# Editing a minibinder against a bacterial MaoC-like domain

The surface that the binder covered, on a bacterial MaoC-like domain-containing protein, had two neighboring parts: an exposed β-strand edge and a largely nonpolar patch of helices bordered by loops. The 63-residue minibinder paired its third strand with that edge and laid its first helix across the patch.

Target sequence: MSALPDWNVGDELEERTPPPVDRDQLRLYAEASGDPNPIHLSDESAAAAGLPGVIAHGMLTVATMGLLFSPYLEHGHVKTFRSRFSGMVFLGDRLRVGGRVTGVERIIEGRLRTFEVYARRDGDTVASGEVEFLVPEGPAGTPP

Starting binder: MNFFAVARLVLLLAAQIAANGTDEAEREQRVEDRNGEPVWIRVRVEVDPEKGEVEVEIREYRR

A model of the two together, with the target as the first chain:
């Protein structure tokens, strides 16, 4: 169980390095997400589509960046997740996901913490985003 | 956030964008949160026609 950090603007989240994308992960994700597109599963289908290899689902990459917030879910929840996909993620790629606090404020619903987040392959950004994490308000007067 | 439900909506919205020849689509859906409680999500997908980059925006809220 992780305590809620005292986040300040500029603070960095601990970078996470999940295992490389593999076929079992992609097969399970295709089933769970309902996206059976063979470019995520079959070397032959990826090649037929003109791709250099099997690619991961874009939303798998978003979910991977979401791992940054899993330790804190007993304290709050992701209110908004915006993501831009700027590169493909290939079978065998190992992603590095991280983030930085860009906003600390109190809103009517509670304490809002804003982050920029990224997913990178070998230093190249393949996805980036902005996350708002809401810690619901406790007793009145709780500081930001 | 129910990322599997989000992923299914993104797939639907991307298909809608392709079929309609538009740059964006958006939909709300009631889903279950990590504790099994009902919440609403709003998912918006947007495609930048010049760069071909896809943007996804997910908001979670209660009614």
């Amino acid at each position: 169980m992780s305590a809620l950090p005292d986040w300040n603007v500029g603070d960095e989240l601990e970078e996470r390095t999940p295992p490389p994308v593999d076929r079992d992960q992609l097969r399970l994700y295709a089933e769970a997400s309902g996206d059976p597109n063979p470019i995520h599963l079959s070397d032959e289908s990826a090649a037929a589509a003109g791709l250099p290899g099997v690619i991961a689902h874009g939303m798998l990459t978003v979910a991977t960046m979401g791992l940054l917030f899993s330790p804190y879910l007993e304290h709050g929840h992701v209110k908004t997740f915006r993501s831009r996909f700027s590169g493909m993620v290939f079978l065998g790629d190992r992603l590095r996901v991280g983030g930085r606090v860009t906003g600390v404020e109190r809103i009517i619903e509670g304490r809002l913490r804003t982050f920029e987040v990224y997913a990178r392959r070998d230093g190249d950004t393949v996805a980036s985003g902005e996350v708002e994490f809401l810690v619901p308000e406790g007793p009145a007067g709780t500081p930001p | 956030m129910n990322f599997f439900a989000v992923a299914r909506l993104v797939l639907l919205l991307a298909a809608q964008i392709a079929a309609n020849g538009t740059d964006e689509a958006e939909r709300e859906q009631r889903v279950e949160d990590r504790n099994g409680e009902p919440v609403w999500i709003r998912v918006r997908v947007e495609v930048d026609p010049e760069k071909g980059e896809v943007e996804v925006e997910i908001r979670e809220y209660r009614r």

Every structure and outcome here came from computer prediction, not from an assay. Each variant was built on, and compared with, the best design so far, called the parent. Edits always refer to binder residues.

## 1. Arg8→His + Val56→Ser + Glu60→Arg

This variant ranked far worse, and no reliable binding arrangement emerged. In the parent, helix residue Arg8 hydrogen-bonded to the target's Ala32 backbone, while Val56 and Glu60 paired with the target's strand. Val56 also rested against target Met59 and Phe85, nonpolar company that probably suited serine poorly, though any of the edits could have contributed.

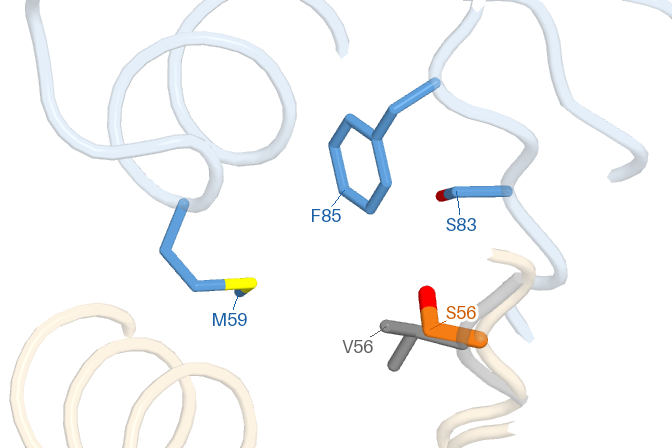
Val56→Ser near target Met59, Ser83 and Phe85, with the old side chain gray, the new one orange and target residues blue. Each close-up shows one of several predicted models, with close polar atoms joined by dashes; only those that persist from model to model count as bonds in the text.

## 2. Val10→Ile

Adding one carbon here was predicted to weaken binding. Valine, in the helix, had touched the target's Met59; isoleucine met its Gly58 instead. The binder shifted, gaining contacts with target Met65 and Ile55 but losing others, including Phe3's with target Phe81. The extra bulk apparently unseated the helix.

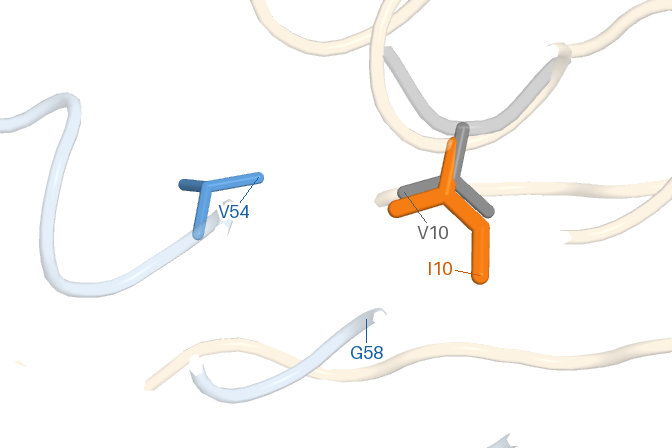
Val10→Ile near target Val54 and Gly58, with the old binder laid onto the new pose.

## 3. Arg34→His

The edit was predicted to be harmless. Histidine kept this loop's contact with the target's Leu73 and added a hydrogen bond to that residue's backbone, to no clear benefit. The parent stayed.

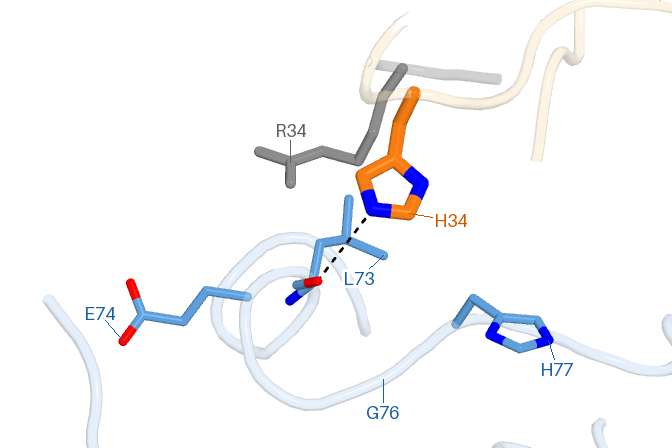
Arg34→His near target Leu73, Glu74, Gly76 and His77.

## 4. Glu24→Ser

The ranking hardly moved, and the edit was not kept. Neither side chain, on the binder's first strand, made lasting contact with the target.

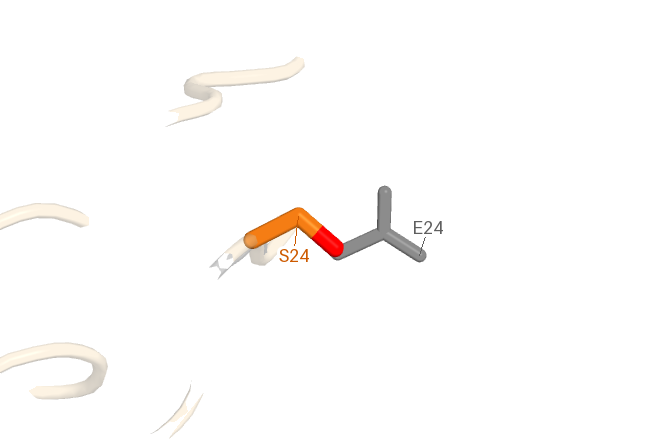
Glu24→Ser, with no target residue close enough to draw.

## 5. Ala7→Leu + Ile58→Val

This pair ranked worse. Valine preserved the strand's backbone bonding and packing with the target's Phe81. In the helix, alanine had touched target Met59, whereas leucine also reached Leu28 and Val62. The binder moved, trading away contacts made by its Phe3, Phe4 and Val6 for others. Crowding by leucine was a plausible cause, but it was not tested alone.

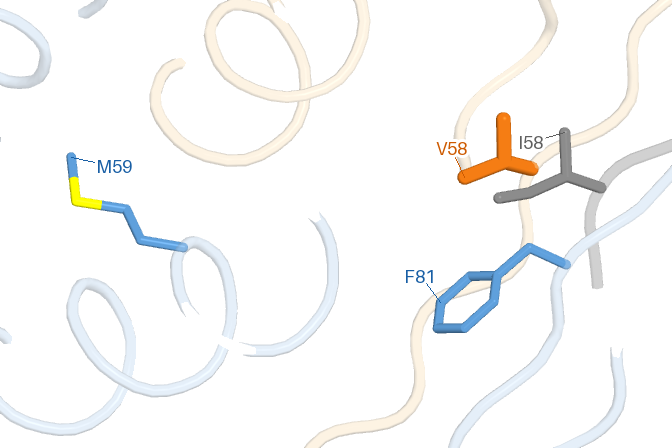
Ile58→Val near target Met59 and Phe81.

## 6. Glu57→His

The result was expected to be a much weaker binder. Histidine still lay against the target's Arg82, but glutamate's salt bridge was gone. The binder shifted, and its Phe3 and Val6 lost nonpolar contacts, suggesting that this charge pair on the strand helped hold the helix in place too.

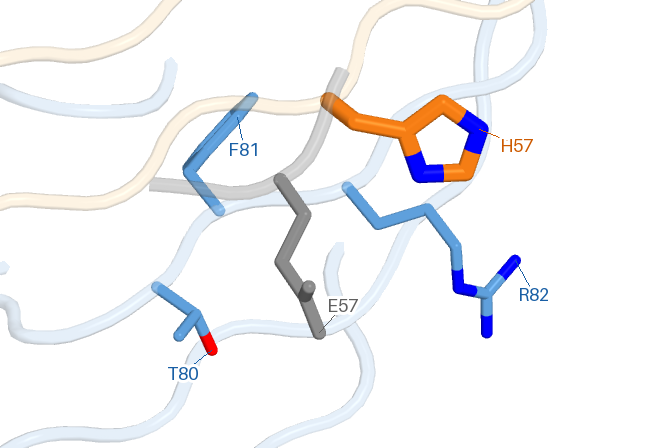
Glu57→His near target Thr80, Phe81 and Arg82.

## 7. Glu53→Trp

Tryptophan was predicted to be harmful. It stayed against the target's Arg84 but gave up both the salt bridge to it and a contact with target Ser86. Aromatic bulk seemed a poor substitute for negative charge at this end of the strand.

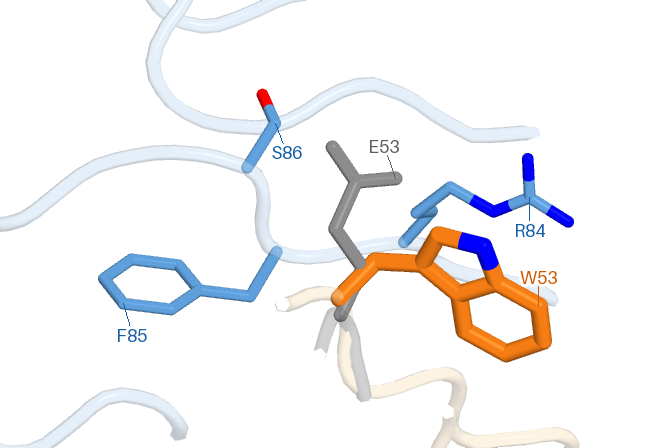
Glu53→Trp near target Arg84, Phe85 and Ser86.

## 8. Phe3→Gln + Glu57→Ala

Together these ranked far worse, leaving the binder's placement uncertain. Glutamine replaced a ring that had nestled among the target's Val62, Ala63 and Phe81, and alanine removed the acid facing its Arg82. Variant 6 made the lost charge a suspect, so glutamine's share remained unknown.

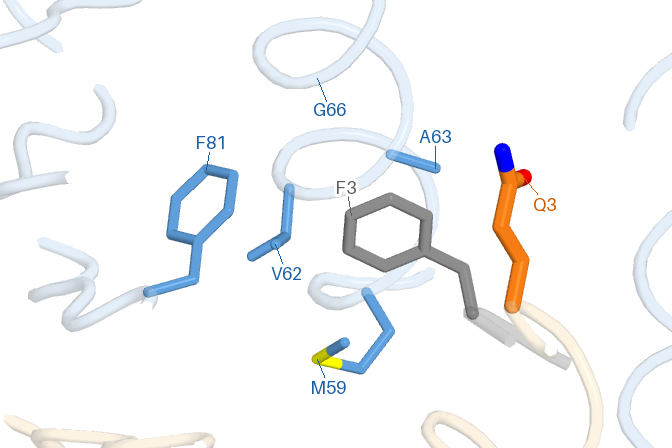
Phe3→Gln near target Val62, Ala63 and Phe81, with the variant laid onto the earlier design's pose.

## 9. Glu53→Val + Ile58→Asp

The variant ranked far worse and yielded no trustworthy model of the complex. Valine could not form a salt bridge with the target's Arg84, and aspartate put a charge where isoleucine had packed against its Phe81. Either mismatch could have disturbed the strand pairing.

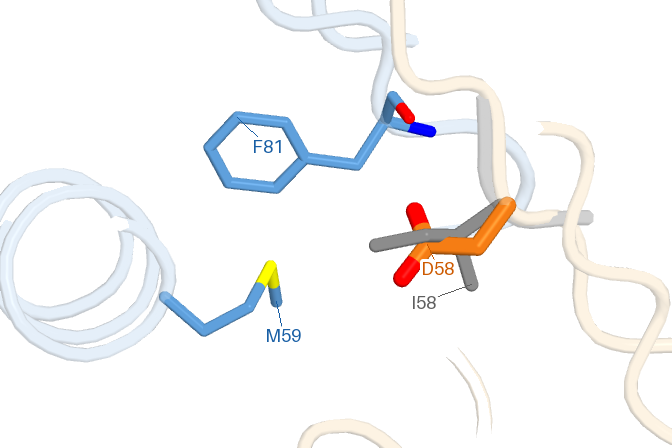
Ile58→Asp near target Met59 and Phe81, with the variant laid onto the earlier design's pose.

## 10. Phe3→Tyr + Asn35→Arg

These edits were predicted to strengthen binding, and both were carried forward. Tyrosine retained the aromatic contacts with the target's Val62, Ala63 and Phe81. In the loop, asparagine had lacked a steady partner, while arginine just grazed target Leu73 and Glu74. Attraction to that glutamate may have helped, but neither edit could be credited separately.

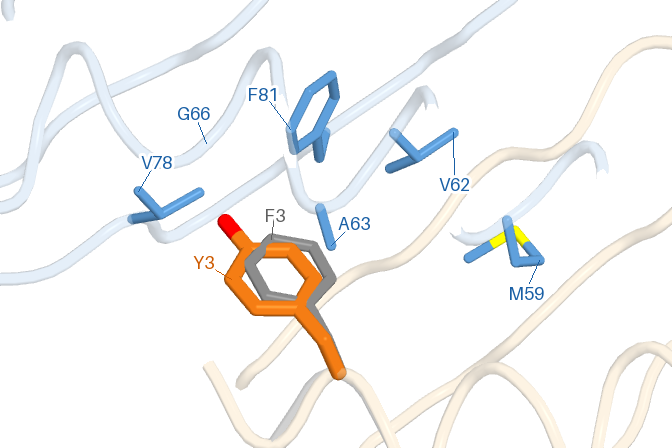
Phe3→Tyr near target Val62, Ala63, Gly66 and Phe81.

## 11. Phe4→Leu

Leucine was predicted to be helpful, and this variant became the parent. It kept phenylalanine's contacts with the target's Tyr29 and Ala32 and added Ser33. The smaller, branched side chain probably fitted more closely against this target helix than the flat ring had.

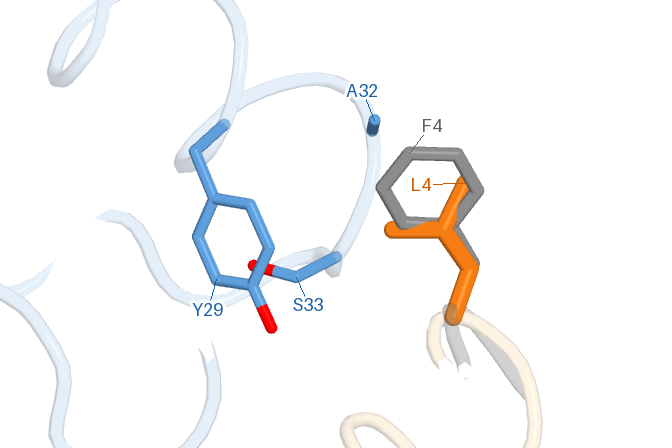
Phe4→Leu near target Tyr29, Ala32 and Ser33.

## 12. Leu11→Phe + Val56→Phe + Glu60→Asn

This combination ranked far worse, despite added contacts. Phe11 reached the target's Pro36 as well as Asp35, Phe56 kept valine's partners, and Asn60 gained a hydrogen bond to the target's Val78 backbone. Elsewhere, binder Leu4, Glu53 and Val54 lost their packing against target Ser33, Ser86 and Phe85, respectively. The two new rings may have propped the interface apart.

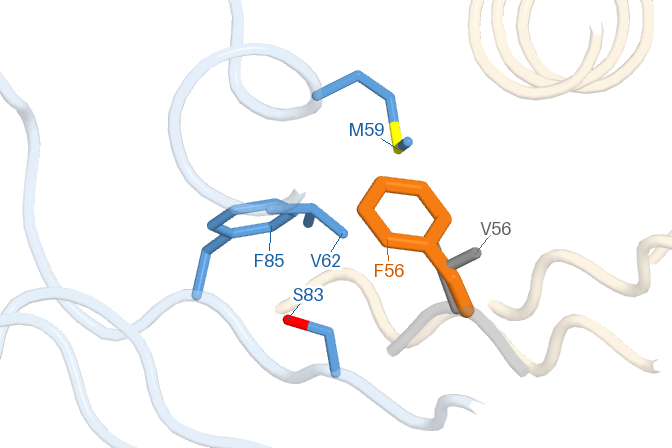
Val56→Phe near target Met59, Val62, Ser83 and Phe85.

## 13. Tyr3→Asp + Arg35→Glu + Glu57→Arg

With these edits the design ranked far worse, and its position on the target could not be predicted reliably. Aspartate brought charge to the nonpolar site around target Val62 and Phe81. The other edits set like charges together, Glu35 near target Glu74 and Arg57 beside target Arg82. Each was a plausible liability.

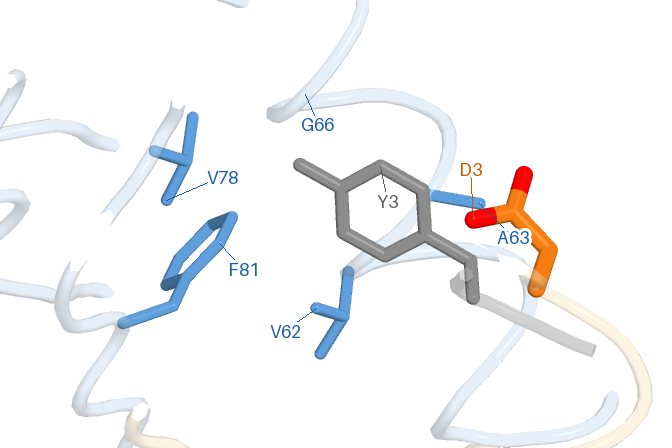
Tyr3→Asp near target Val62, Ala63 and Phe81, with the variant laid onto the earlier design's pose.

## 14. Leu11→Lys + Arg34→His + Arg59→His

This variant was expected to be a stronger binder and became the parent. Lysine kept leucine's contact with the target's acidic Asp35 and added a hydrogen bond to its Gly34 backbone. His59 settled against target Thr80, removing an arginine that had sat close to the like-charged target Arg82. His34 matched the contacts that Arg34 by then made with target Leu73. Since that edit had been neutral alone, the other two were the likelier contributors.

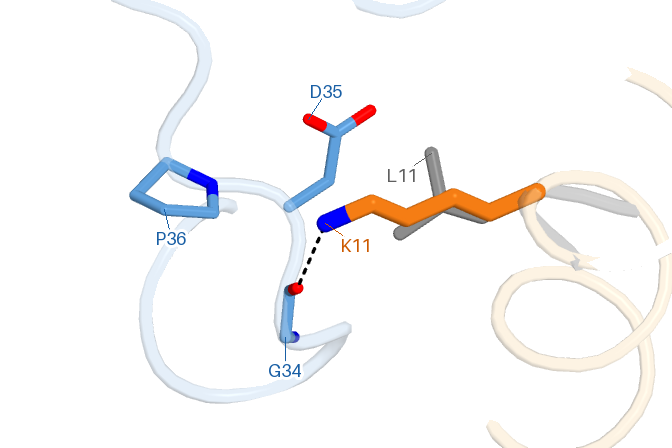
Leu11→Lys near target Gly34, Asp35 and Pro36.

## 15. Ala7→Phe

The edit was predicted to weaken binding sharply. Phenylalanine kept the contact with target Met59 and added Tyr29, so the contacts alone did not explain the drop. Together with variant 5, it suggested that this helix position had little room to spare.

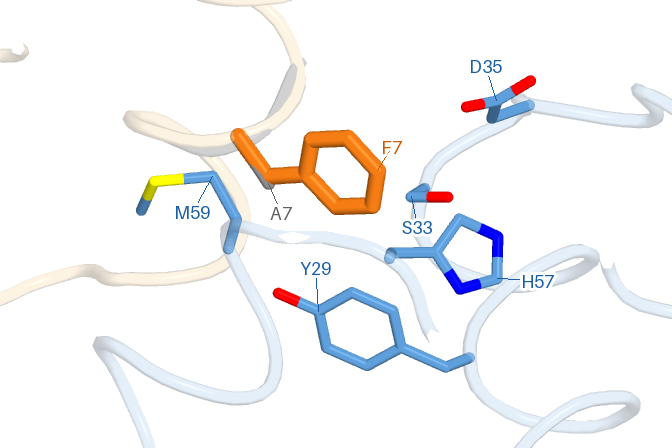
Ala7→Phe near target Tyr29, Ser33, Asp35, His57 and Met59.

## 16. Glu26→Thr

Threonine made no appreciable difference to the ranking, so the parent was retained. This first-strand position had no steady partner on the target before or after.

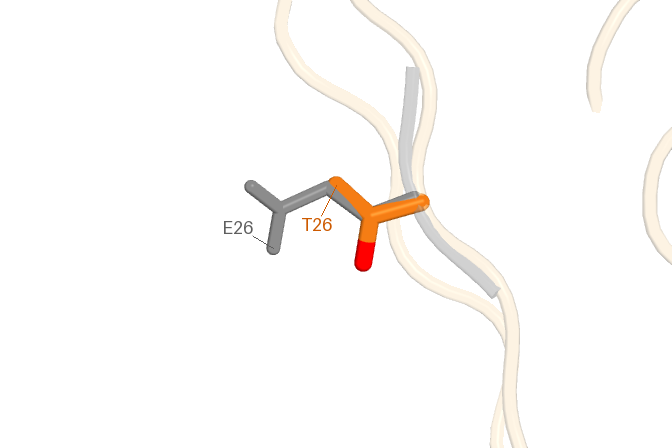
Glu26→Thr, with no target residue close enough to draw.

## What the predictions favored

The best design was variant 14, which ranked far better than the start and had a confidently predicted interface. It carried Phe3→Tyr + Phe4→Leu + Leu11→Lys + Arg34→His + Asn35→Arg + Arg59→His.

Final binder: MNYLAVARLVKLLAAQIAANGTDEAEREQRVEDHRGEPVWIRVRVEVDPEKGEVEVEIHEYRR

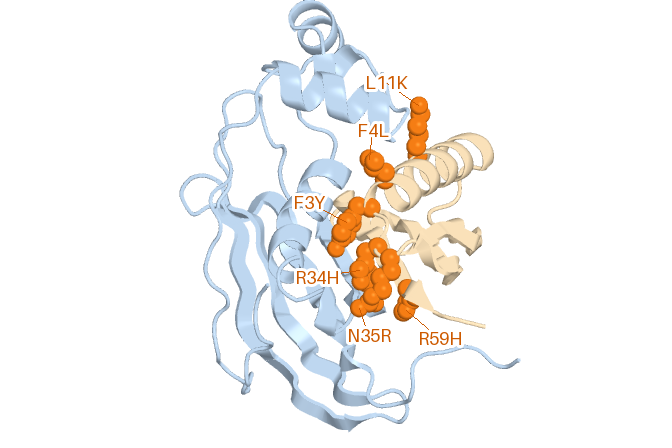
The final complex, with the target pale blue, the binder pale orange and side chains that differ from the start shown as orange spheres.

Along the target's strand, the predictions favored backbone pairing through binder positions 54, 56, 58 and 60, with Val54, Val56 and Ile58 against target Phe85 and Phe81. On the strand's other face they favored acids: Glu57 for target Arg82, and Glu53 for target Arg84, which Glu55 and Asp48 also engaged. The best design had histidine rather than arginine at 59.

On the binder's helix, they favored an aromatic ring at 3, leucine at 4, and compact Ala7 and Val10 beside Val6 over target Met59. Around the rim, binder Arg8, Lys11, His34 and Arg35 hydrogen-bonded to the target's backbone, although their individual benefits were not established.

The changes to avoid, by these predictions, were removing the acids at 53 or 57 and enlarging positions 7 or 10. Polar replacements at 3, 56 or 58 and a ring at 56 also looked risky, though each was tried only alongside other edits.